# Reading the greasy face of a DUF6471 protein

Three phenylalanines stand in a row on one helix of this target, and two of them, together with nearby leucine and tyrosine side chains, help form a largely nonpolar patch dotted with charge. The target is a DUF6471 domain-containing protein from Arcobacteraceae, and the sequence shown may be only one domain of it. The binder is a 67-residue minibinder built from three helices.

No laboratory binding data enter this account: structures and outcomes alike are computed.

Target sequence: MSIKLEEYAKNKIRSEMKMRKITTKEMCDLLDEKLGIKLKPQSFNNKISRSDFRATFFFECMYAIGVKSIQIEIDEIEFNEKTEGGNSNVKI

Starting binder sequence: MSEREREERLERLFRRLFEFALSGGPEEMERPMRRIEEVLAEAGAEDPSARRRRIIFERFLSMRRAA

Predicted starting complex, target first:
């Protein structure tokens, strides 16, 4: 449950933008219009190219471009890299 | 809980939600979904960050149902 998540998120954002023919500027306009997020196109490109964004940013992008469903393609995701005990040990 | 602490907690929960949506089944998502609702309910109506997170959370729930 680790690094492949960021790569998936980046690729998904790019893929959905391509399918909808949405430019970076248009994405930034949508983020502002729908969510009040102020982000310059250059900053958006930097976030995407560096995979340097929080999980909530992925959801914000999907919301902004109107993605209707998230298809789960488990076969393309490998989540067996990390131990569960070390990082997810939570006391309630 | 401070606003910053709430935001960090929500970020971790959304990340878990994302991870489970990609690799786990619906049951594994129920706990982080419930926890997100609880944290959002603790935030006041005037918390702009919590408001934004509620919007994307509700859209995610709708996207899951449409799939």
């Amino acid at each position: 449950m680790s690094i492949k998540l960021e790569e998936y998120a980046k690729n998904k954002i790019r893929s959905e933008m391509k399918m909808r023919k949405i430019t970076t500027k248009e994405m930034c306009d949508l983020l502002d219009e729908k969510l009040g997020i102020k982000l310059k196109p250059q900053s958006f490109n930097n976030k995407i190219s560096r995979s340097d964004f929080r999980a909530t940013f992925f959801f914000e992008c999907m919301y902004a471009i109107g993605v209707k469903s998230i298809q789960i393609e488990i076969d393309e995701i490998e989540f067996n890299e990390k131990t569960e005990g070390g990082n997810s040990n939570v006391k309630i | 809980m401070s606003e910053r602490e709430r935001e960090e907690r929500l970020e971790r929960l959304f990340r878990r939600l994302f991870e489970f949506a990609l690799s786990g089944g619906p049951e594994e998502m129920e706990r982080p979904m419930r926890r997100i609702e609880e944290v959002l309910a603790e935030a006041g109506a005037e918390d702009p960050s919590a408001r934004r997170r509620r919007i994307i959370f509700e859209r995610f729930l709708s996207m899951r149902r449409a799939a």

On the target, the phenylalanines of interest are Phe58 and Phe59. Leu5, Tyr8, Leu35 and Tyr63 add more nonpolar or aromatic surface, while Glu60 brings a negative charge. The starting binder has no confidently predicted placement against this patch. It serves as the first reference, and each candidate is compared with the best design so far.

## Glutamate 11 to phenylalanine, phenylalanine 18 to valine

Would a candidate with glutamate 11 to phenylalanine and phenylalanine 18 to valine outcompete the reference for the target? Both positions are on the binder's first helix. With no trustworthy pose, neither old residue can be assigned a target contact.

Result: No, plausibly it would lose. The candidate is predicted to bind less well, and it too lacks a confident pose. No contacts are available to explain the drop. The reference stays as it is.

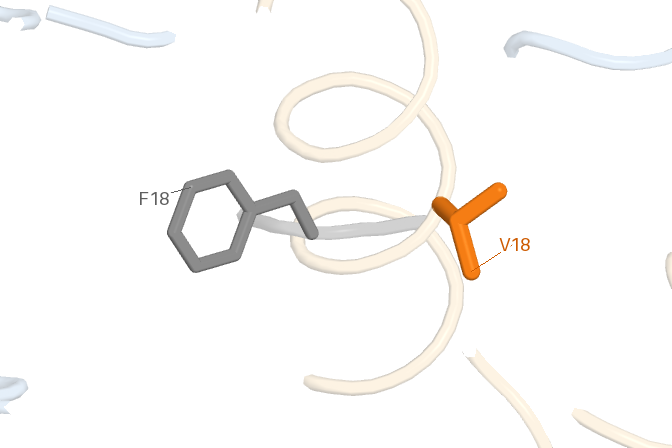
Phenylalanine 18 to valine, with the old side chain in gray and the new one in orange; no target residue, which would be blue, is close enough to be drawn. Dashes in these pictures mark polar contacts in a single prediction; the text goes by what most predictions agree on, which may be fewer bonds.

## Phenylalanine 18 to leucine, arginine 53 to leucine, isoleucine 56 to valine

Does combining phenylalanine 18 to leucine on helix 1 with arginine 53 to leucine and isoleucine 56 to valine on helix 3 damage binding to the target? The old residues still have no reliable contacts to compare.

Result: It doesn't; binding is predicted to improve. A confident pose appears. Leu18 rests against the target's Leu5, Phe58 and Phe59, Leu53 meets Thr56 and Glu60, and Val56 sits among Leu35, Phe59, Glu60 and Tyr63. Nonpolar side chains probably suit this patch, though the three replacements cannot be credited separately. All three carry forward into the new reference.

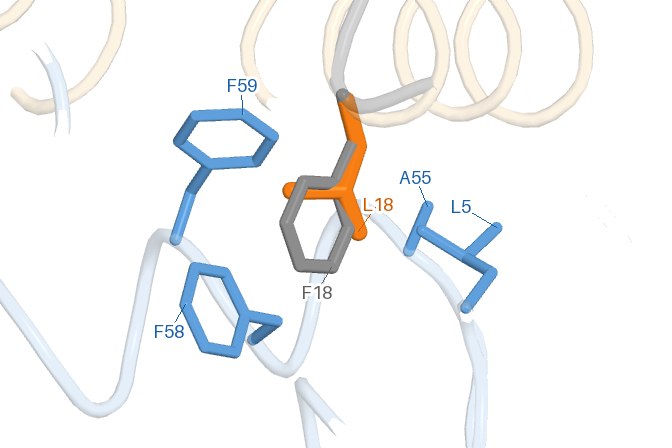
Phenylalanine 18 to leucine, near target residues Leu5, Ala55, Phe58 and Phe59.

## Leucine 10 to phenylalanine, serine 23 to asparagine

Weaker or stronger: the binder with leucine 10 to phenylalanine and serine 23 to asparagine? Both positions are on helix 1. Leu10 makes only slight contact with the target's Thr56, and Ser23 has no steady partner.

Result: Weaker, and by a large predicted margin. The confident pose disappears. Such modest starting contacts do not account for so big a loss, and the pair cannot be untangled. The reference is unchanged.

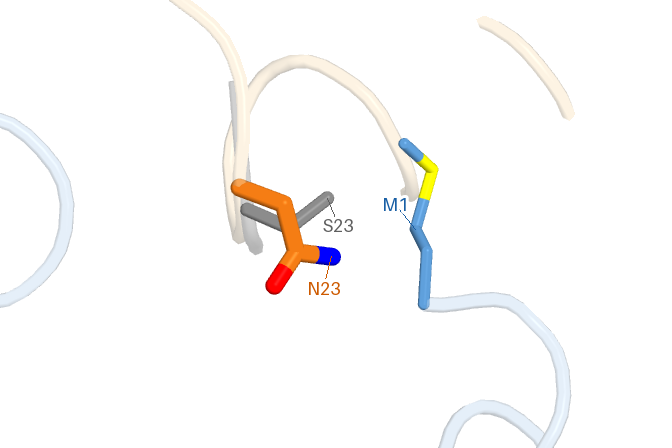
Serine 23 to asparagine, near target residue Met1.

## Leucine 22 to valine, serine 23 to arginine

True or false: the candidate with leucine 22 to valine and serine 23 to arginine binds the target less tightly than the reference does? Leu22, on helix 1, lies against the target's Leu5 and Tyr8. Ser23 beside it makes no steady contact.

Result: False; it is predicted to bind more tightly. Val22 keeps Leu5 and Tyr8 and adds Ile77, while Arg23 just reaches Met1. A compact nonpolar side chain seems to suit position 22, but arginine 23 may also contribute. Both replacements join the reference.

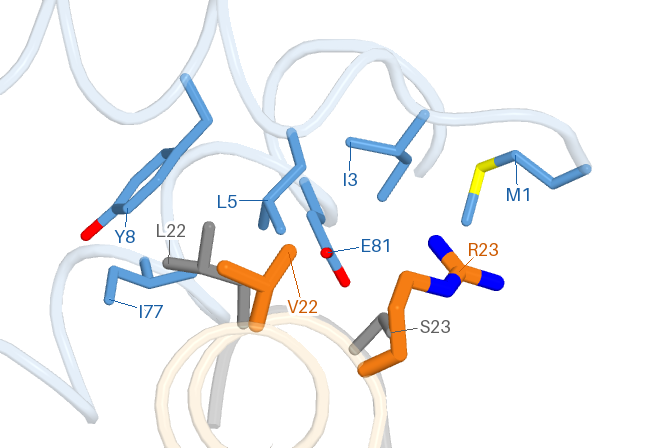
Leucine 22 to valine and serine 23 to arginine, near target residues Met1, Ile3, Leu5, Tyr8, Ile77 and Glu81.

## Leucine 18 to valine, valine 56 to lysine, phenylalanine 60 to tyrosine

Would a candidate with leucine 18 to valine, valine 56 to lysine and phenylalanine 60 to tyrosine outcompete the reference? Leu18 touches the target's Leu5, Tyr8, Phe58 and Phe59. On helix 3, Val56 meets Leu35, Phe59, Glu60 and Tyr63, and Phe60 covers Phe59 and Ile70.

Result: No, plausibly it would lose, and heavily. No confident pose survives. Lysine's charge is probably a poor match for the mostly nonpolar surroundings of position 56, but the other two replacements may share the blame. The reference stands.

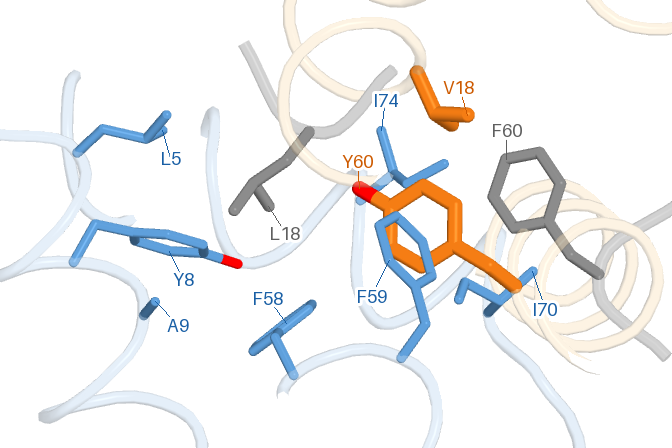
Leucine 18 to valine and phenylalanine 60 to tyrosine, near target residues Leu5, Tyr8, Ala9, Phe58, Phe59, Ile70 and Ile74.

## Arginine 15 to isoleucine, arginine 52 to histidine

Do arginine 15 to isoleucine and arginine 52 to histidine damage binding to the target? Arg15, on helix 1, forms a salt bridge with the target's Glu6. Arg52, on helix 3, does two jobs: it lies along Leu35 and Ile37 and forms a salt bridge with Glu60.

Result: They do; predicted binding suffers badly, and the pose is no longer confident. Histidine is shorter than arginine and less reliably charged, so it may fill the role at position 52 poorly. The share due to position 15 is unknown. The reference remains.

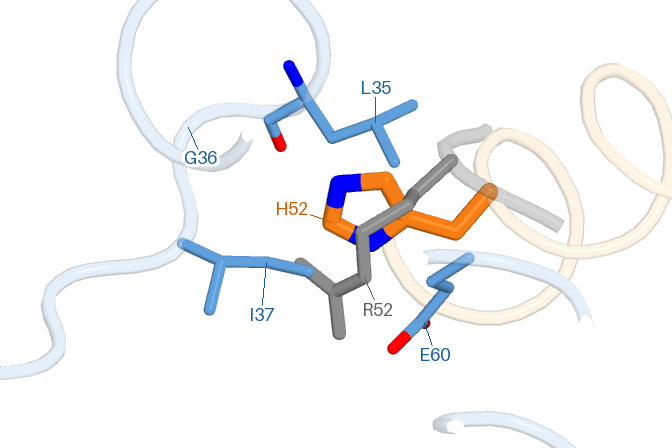
Arginine 52 to histidine, near target residues Leu35, Gly36, Ile37 and Glu60.

## Phenylalanine 14 to tyrosine, arginine 52 to lysine

Weaker or stronger: the binder with phenylalanine 14 to tyrosine and arginine 52 to lysine? Phe14, on helix 1, sits against the target's Thr56 and Phe59. Arg52 still pairs with Glu60 while covering Leu35 and Ile37.

Result: Weaker, with a large predicted loss and no dependable pose. Lysine keeps the positive charge, so charge alone may not be enough at position 52. Tyrosine's added polar group could also be unwelcome at position 14. The reference does not change.

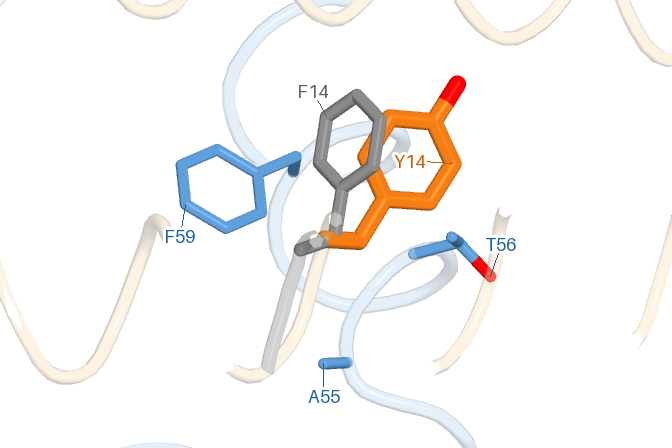
Phenylalanine 14 to tyrosine, near target residues Ala55, Thr56 and Phe59.

## Leucine 53 to isoleucine, valine 56 to leucine

True or false: the candidate with leucine 53 to isoleucine and valine 56 to leucine binds the target less tightly than the reference does? Leu53 contacts the target's Thr56 and Glu60. Val56 is surrounded by Leu35, Phe59, Glu60 and Tyr63.

Result: True; it is predicted to bind far less tightly, with its confident pose gone. All these side chains are nonpolar, so the loss hints that size and shape matter here as well as greasiness. Which replacement does the harm is unclear. The reference holds.

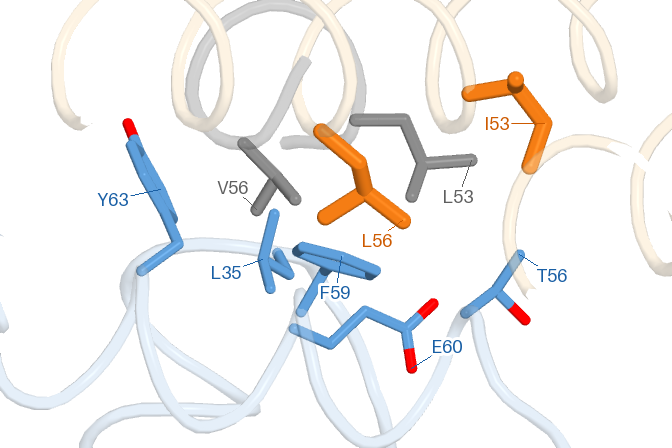
Valine 56 to leucine and leucine 53 to isoleucine, near target residues Leu35, Thr56, Phe59, Glu60 and Tyr63.

## Leucine 10 to tyrosine, leucine 18 to tyrosine

Would a candidate with leucine 10 to tyrosine and leucine 18 to tyrosine outcompete the reference? Leu10 only grazes the target's Thr56, whereas Leu18 is in contact with Leu5, Tyr8, Phe58 and Phe59.

Result: No, plausibly it would lose, though the pose remains confident. Tyr10 still grazes Thr56. Tyr18 keeps Leu5, Phe58 and Phe59, exchanges Tyr8 for Ala9, and its side chain hydrogen-bonds to the backbone of Ala9. Elsewhere, binder Phe14 gains Ala55, but Glu11 loses a hydrogen bond to Thr56 and Met63 loses Ile70. The new polar contact probably does not repay those losses. The reference is kept.

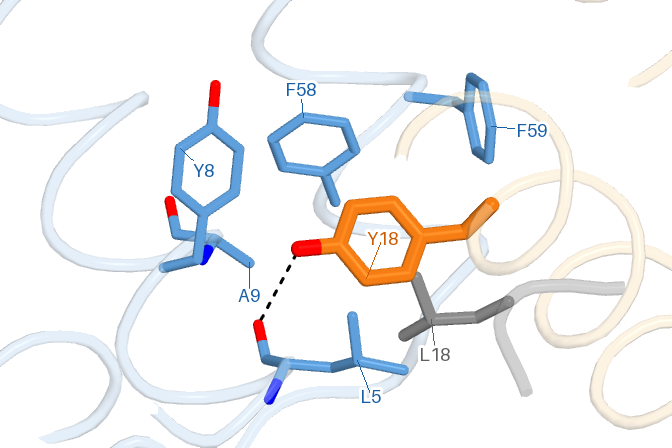
Leucine 18 to tyrosine, near target residues Leu5, Tyr8, Ala9, Phe58 and Phe59.

## Phenylalanine 14 to methionine, arginine 15 to glutamine

Do phenylalanine 14 to methionine and arginine 15 to glutamine damage binding to the target? Phe14 lies on the target's Thr56 and Phe59, and its neighbor Arg15 forms a salt bridge with Glu6.

Result: They do; predicted binding suffers greatly and the confident pose is lost. Methionine is nonpolar but lacks an aromatic ring, which may matter beside Phe59. The glutamine replacement clouds that reading. The reference stays put.

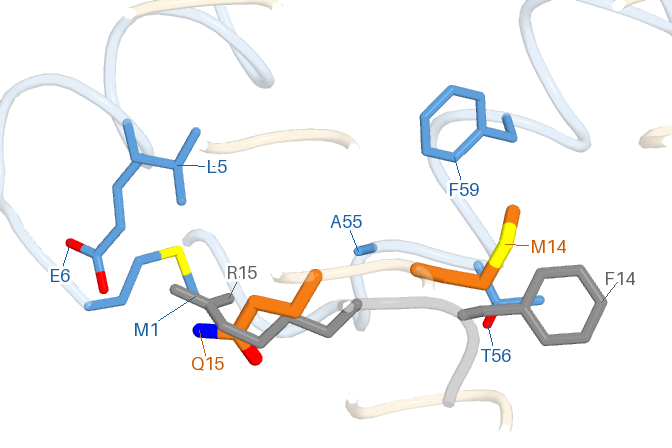
Phenylalanine 14 to methionine and arginine 15 to glutamine, near target residues Met1, Leu5, Glu6, Ala55, Thr56 and Phe59.

## Glutamate 58 to aspartate, arginine 64 to leucine

Weaker or stronger: the binder with glutamate 58 to aspartate and arginine 64 to leucine? Both positions are on helix 3, and neither old residue holds a steady contact with the target.

Result: Stronger, by prediction. Yet Asp58 and Leu64 make no steady target contact either, so the interface offers no explanation. Both replacements carry forward.

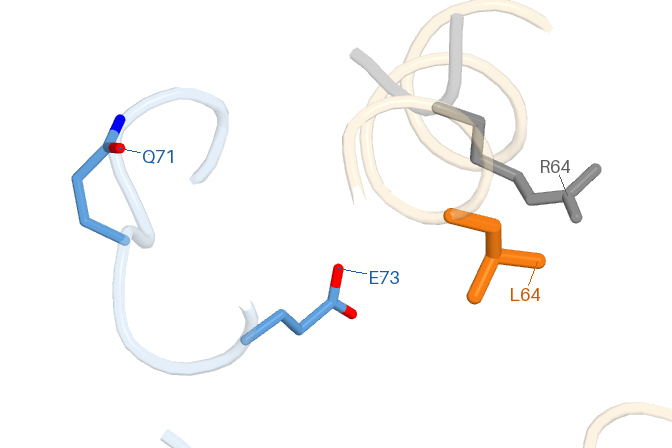
Arginine 64 to leucine, near target residues Gln71 and Glu73.

## Leucine 18 to phenylalanine, valine 22 to leucine, arginine 59 to glutamate

True or false: the candidate with leucine 18 to phenylalanine, valine 22 to leucine and arginine 59 to glutamate binds the target less tightly than the reference does? Leu18 now touches the target's Leu5, Phe58 and Phe59, Val22 touches Leu5 and Tyr8, and Arg59, on helix 3, lies on Tyr63.

Result: True; it is predicted to bind less tightly. Phe18 adds Tyr8 and Ala9 to its contacts, Leu22 keeps both of its partners, and Glu59 stays on Tyr63 while gaining a salt bridge with Lys68. The whole pose shifts, however. Bulkier side chains may fit less comfortably, but the contacts alone do not explain the loss. The reference is retained.

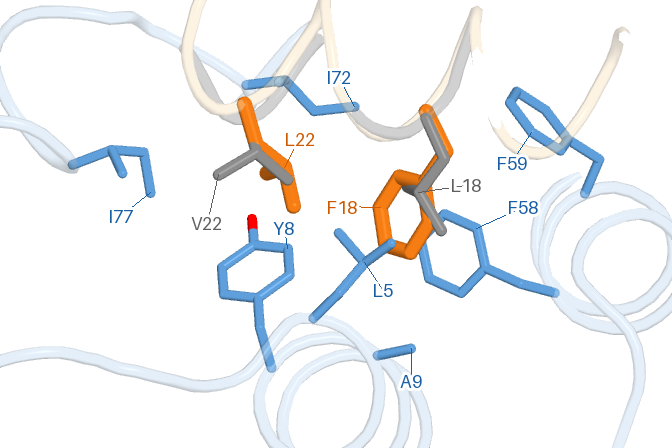
Leucine 18 to phenylalanine and valine 22 to leucine, near target residues Leu5, Tyr8, Ala9, Phe58, Phe59, Ile72 and Ile77.

## Arginine 15 to glutamate, arginine 59 to alanine

Would a candidate with arginine 15 to glutamate and arginine 59 to alanine outcompete the reference? In the current pose Arg15 has only light contact with the target's Leu5, Glu6 and Ala55. Arg59 rests on Tyr63.

Result: Yes, plausibly it would. Glu15 now lies against Met1, and Ala59 still reaches Tyr63. The pose shifts: binder Ile55 gains Leu35, while Glu11 settles on Thr56 but gives up Ala55 and its hydrogen bonds to the backbone of Ala55 and Thr56. With gains and losses mixed, the cause stays open. Both replacements enter the reference.

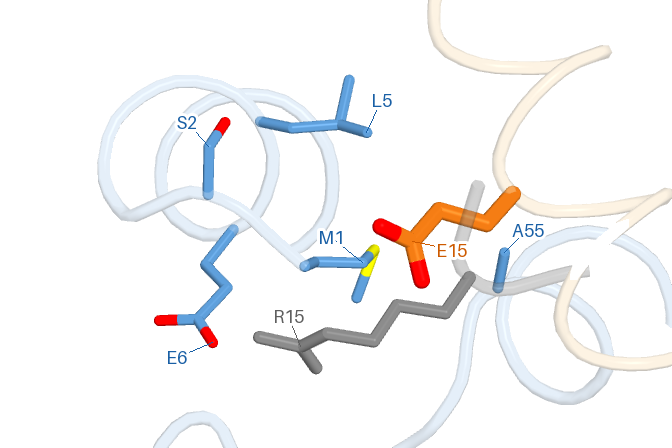
Arginine 15 to glutamate, near target residues Met1, Ser2, Leu5, Glu6 and Ala55.

## Phenylalanine 14 to aspartate, methionine 29 to glutamate

Do phenylalanine 14 to aspartate and methionine 29 to glutamate damage binding to the target? Phe14 covers the target's Thr56 and Phe59. Met29, on helix 2, makes a faint contact with Ile72.

Result: They do; predicted binding suffers severely, and no confident pose remains. Aspartate puts a negative charge where an aromatic side chain had met Phe59, a likely mismatch, though glutamate 29 may add to the damage. The reference is untouched.

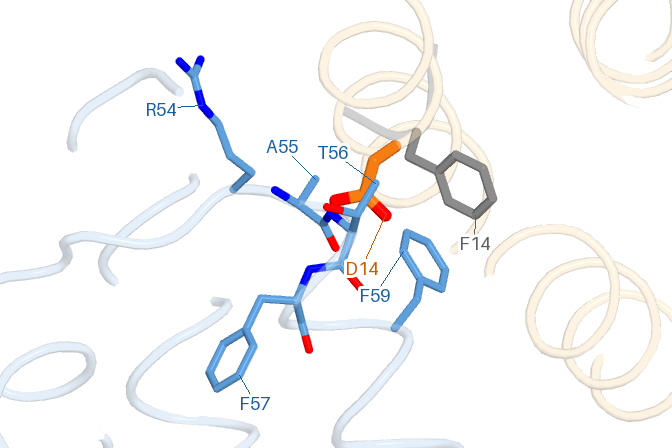
Phenylalanine 14 to aspartate, near target residues Arg54, Ala55, Thr56, Phe57 and Phe59.

## Proline 26 to methionine, arginine 52 to tyrosine

Weaker or stronger: the binder with proline 26 to methionine and arginine 52 to tyrosine? Pro26, on helix 2, has no steady target contact. Arg52 keeps its salt bridge with Glu60 and its place on Leu35 and Ile37.

Result: Weaker, by a wide predicted margin, with the pose no longer confident. Tyrosine lacks the positive charge needed to pair with Glu60, which may explain part of the loss. The effect of methionine 26 is not isolated. The reference persists.

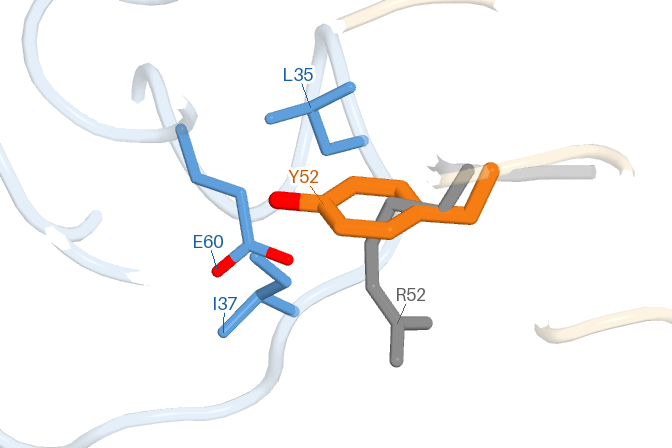
Arginine 52 to tyrosine, near target residues Leu35, Ile37 and Glu60.

## Arginine 16 to glutamate, proline 26 to lysine

True or false: the candidate with arginine 16 to glutamate and proline 26 to lysine binds the target less tightly than the reference does? Neither Arg16 on helix 1 nor Pro26 on helix 2 has a steady target contact.

Result: False; it is predicted to bind more tightly. Glu16 and Lys26 make no steady contact either, so the reason lies outside what the interface shows. Both replacements are carried forward.

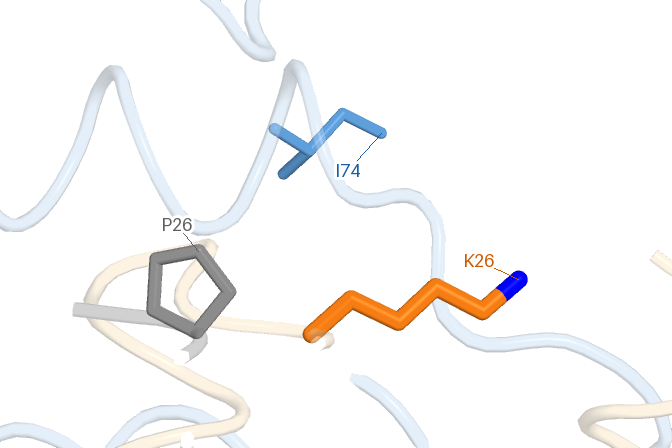
Proline 26 to lysine, near target residue Ile74.

## Arginine 52 to aspartate, isoleucine 55 to arginine

Would a candidate with arginine 52 to aspartate and isoleucine 55 to arginine outcompete the reference? Arg52 spans the target's Leu35 and Ile37 and pairs with Glu60. Ile55, also on helix 3, fits against Leu35 and Tyr63.

Result: No, plausibly it would lose by a large margin. Asp52 keeps only Leu35. Arg55 stays on Tyr63, hydrogen-bonds to it, and makes another hydrogen bond to the backbone of Lys34, but loses Leu35. Aspartate cannot form the salt bridge with Glu60, since both are negative, and this probably outweighs the new polar contacts. The reference is not replaced.

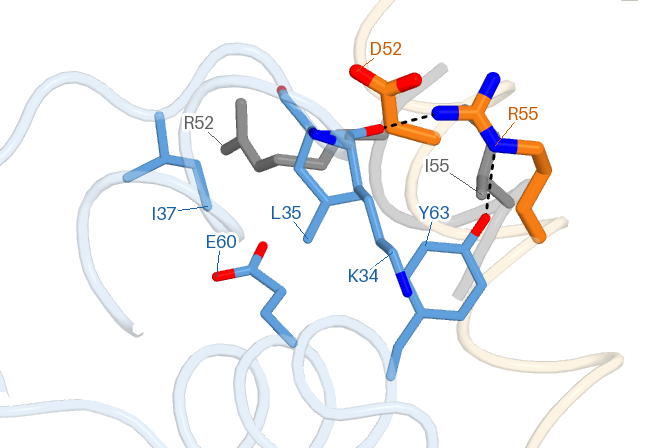
Isoleucine 55 to arginine and arginine 52 to aspartate, near target residues Lys34, Leu35, Ile37, Glu60 and Tyr63.

## The best design

The overall best is the candidate that added glutamate 16 and lysine 26 to the earlier gains. It is predicted to bind far better than the starting design, and its modelled interface is confident.

Final binder sequence: MSEREREERLERLFEELLEFAVRGGKEEMERPMRRIEEVLAEAGAEDPSARRLRIVFDAFLSMLRAA

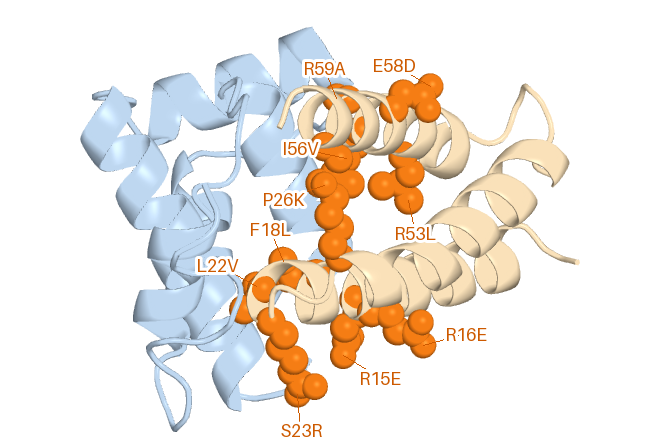
The whole final complex, with the target in pale blue, the binder in pale orange, and the side chains that differ from the start shown as orange spheres.

## What this target wants from a binder

The predictions favor a nonpolar core shared by helices 1 and 3. On helix 1, Phe14 covers the target's Thr56 and Phe59, and tyrosine, methionine and aspartate all fare much worse there, each alongside another replacement. Leucine looks best at position 18, against Leu5, Ala55, Phe58 and Phe59; valine, tyrosine and phenylalanine each appear in losing combinations. Valine at position 22 suits Leu5 and Tyr8.

On helix 3, the predictions favor leucine at 53, isoleucine at 55 and valine at 56, where even modest changes of shape accompany large losses. Phe60 and Met63 complete the nonpolar contact, the latter near Lys68, Ser69 and Ile70. Arg52 is the charged exception: it combines a salt bridge to Glu60 with contact along Leu35 and Ile37, and histidine, lysine, tyrosine and aspartate all appear in candidates that fall far behind. Glu11 offers a second charged anchor in the final model, pairing with the target's Arg54.

The advice, then, is to keep charge out of the nonpolar core, preserve arginine 52, and treat added bulk or extra polar contacts with caution. Changes away from the interface can also help, as positions 16, 26, 58 and 64 suggest, but they were replaced in pairs and their contacts do not say why.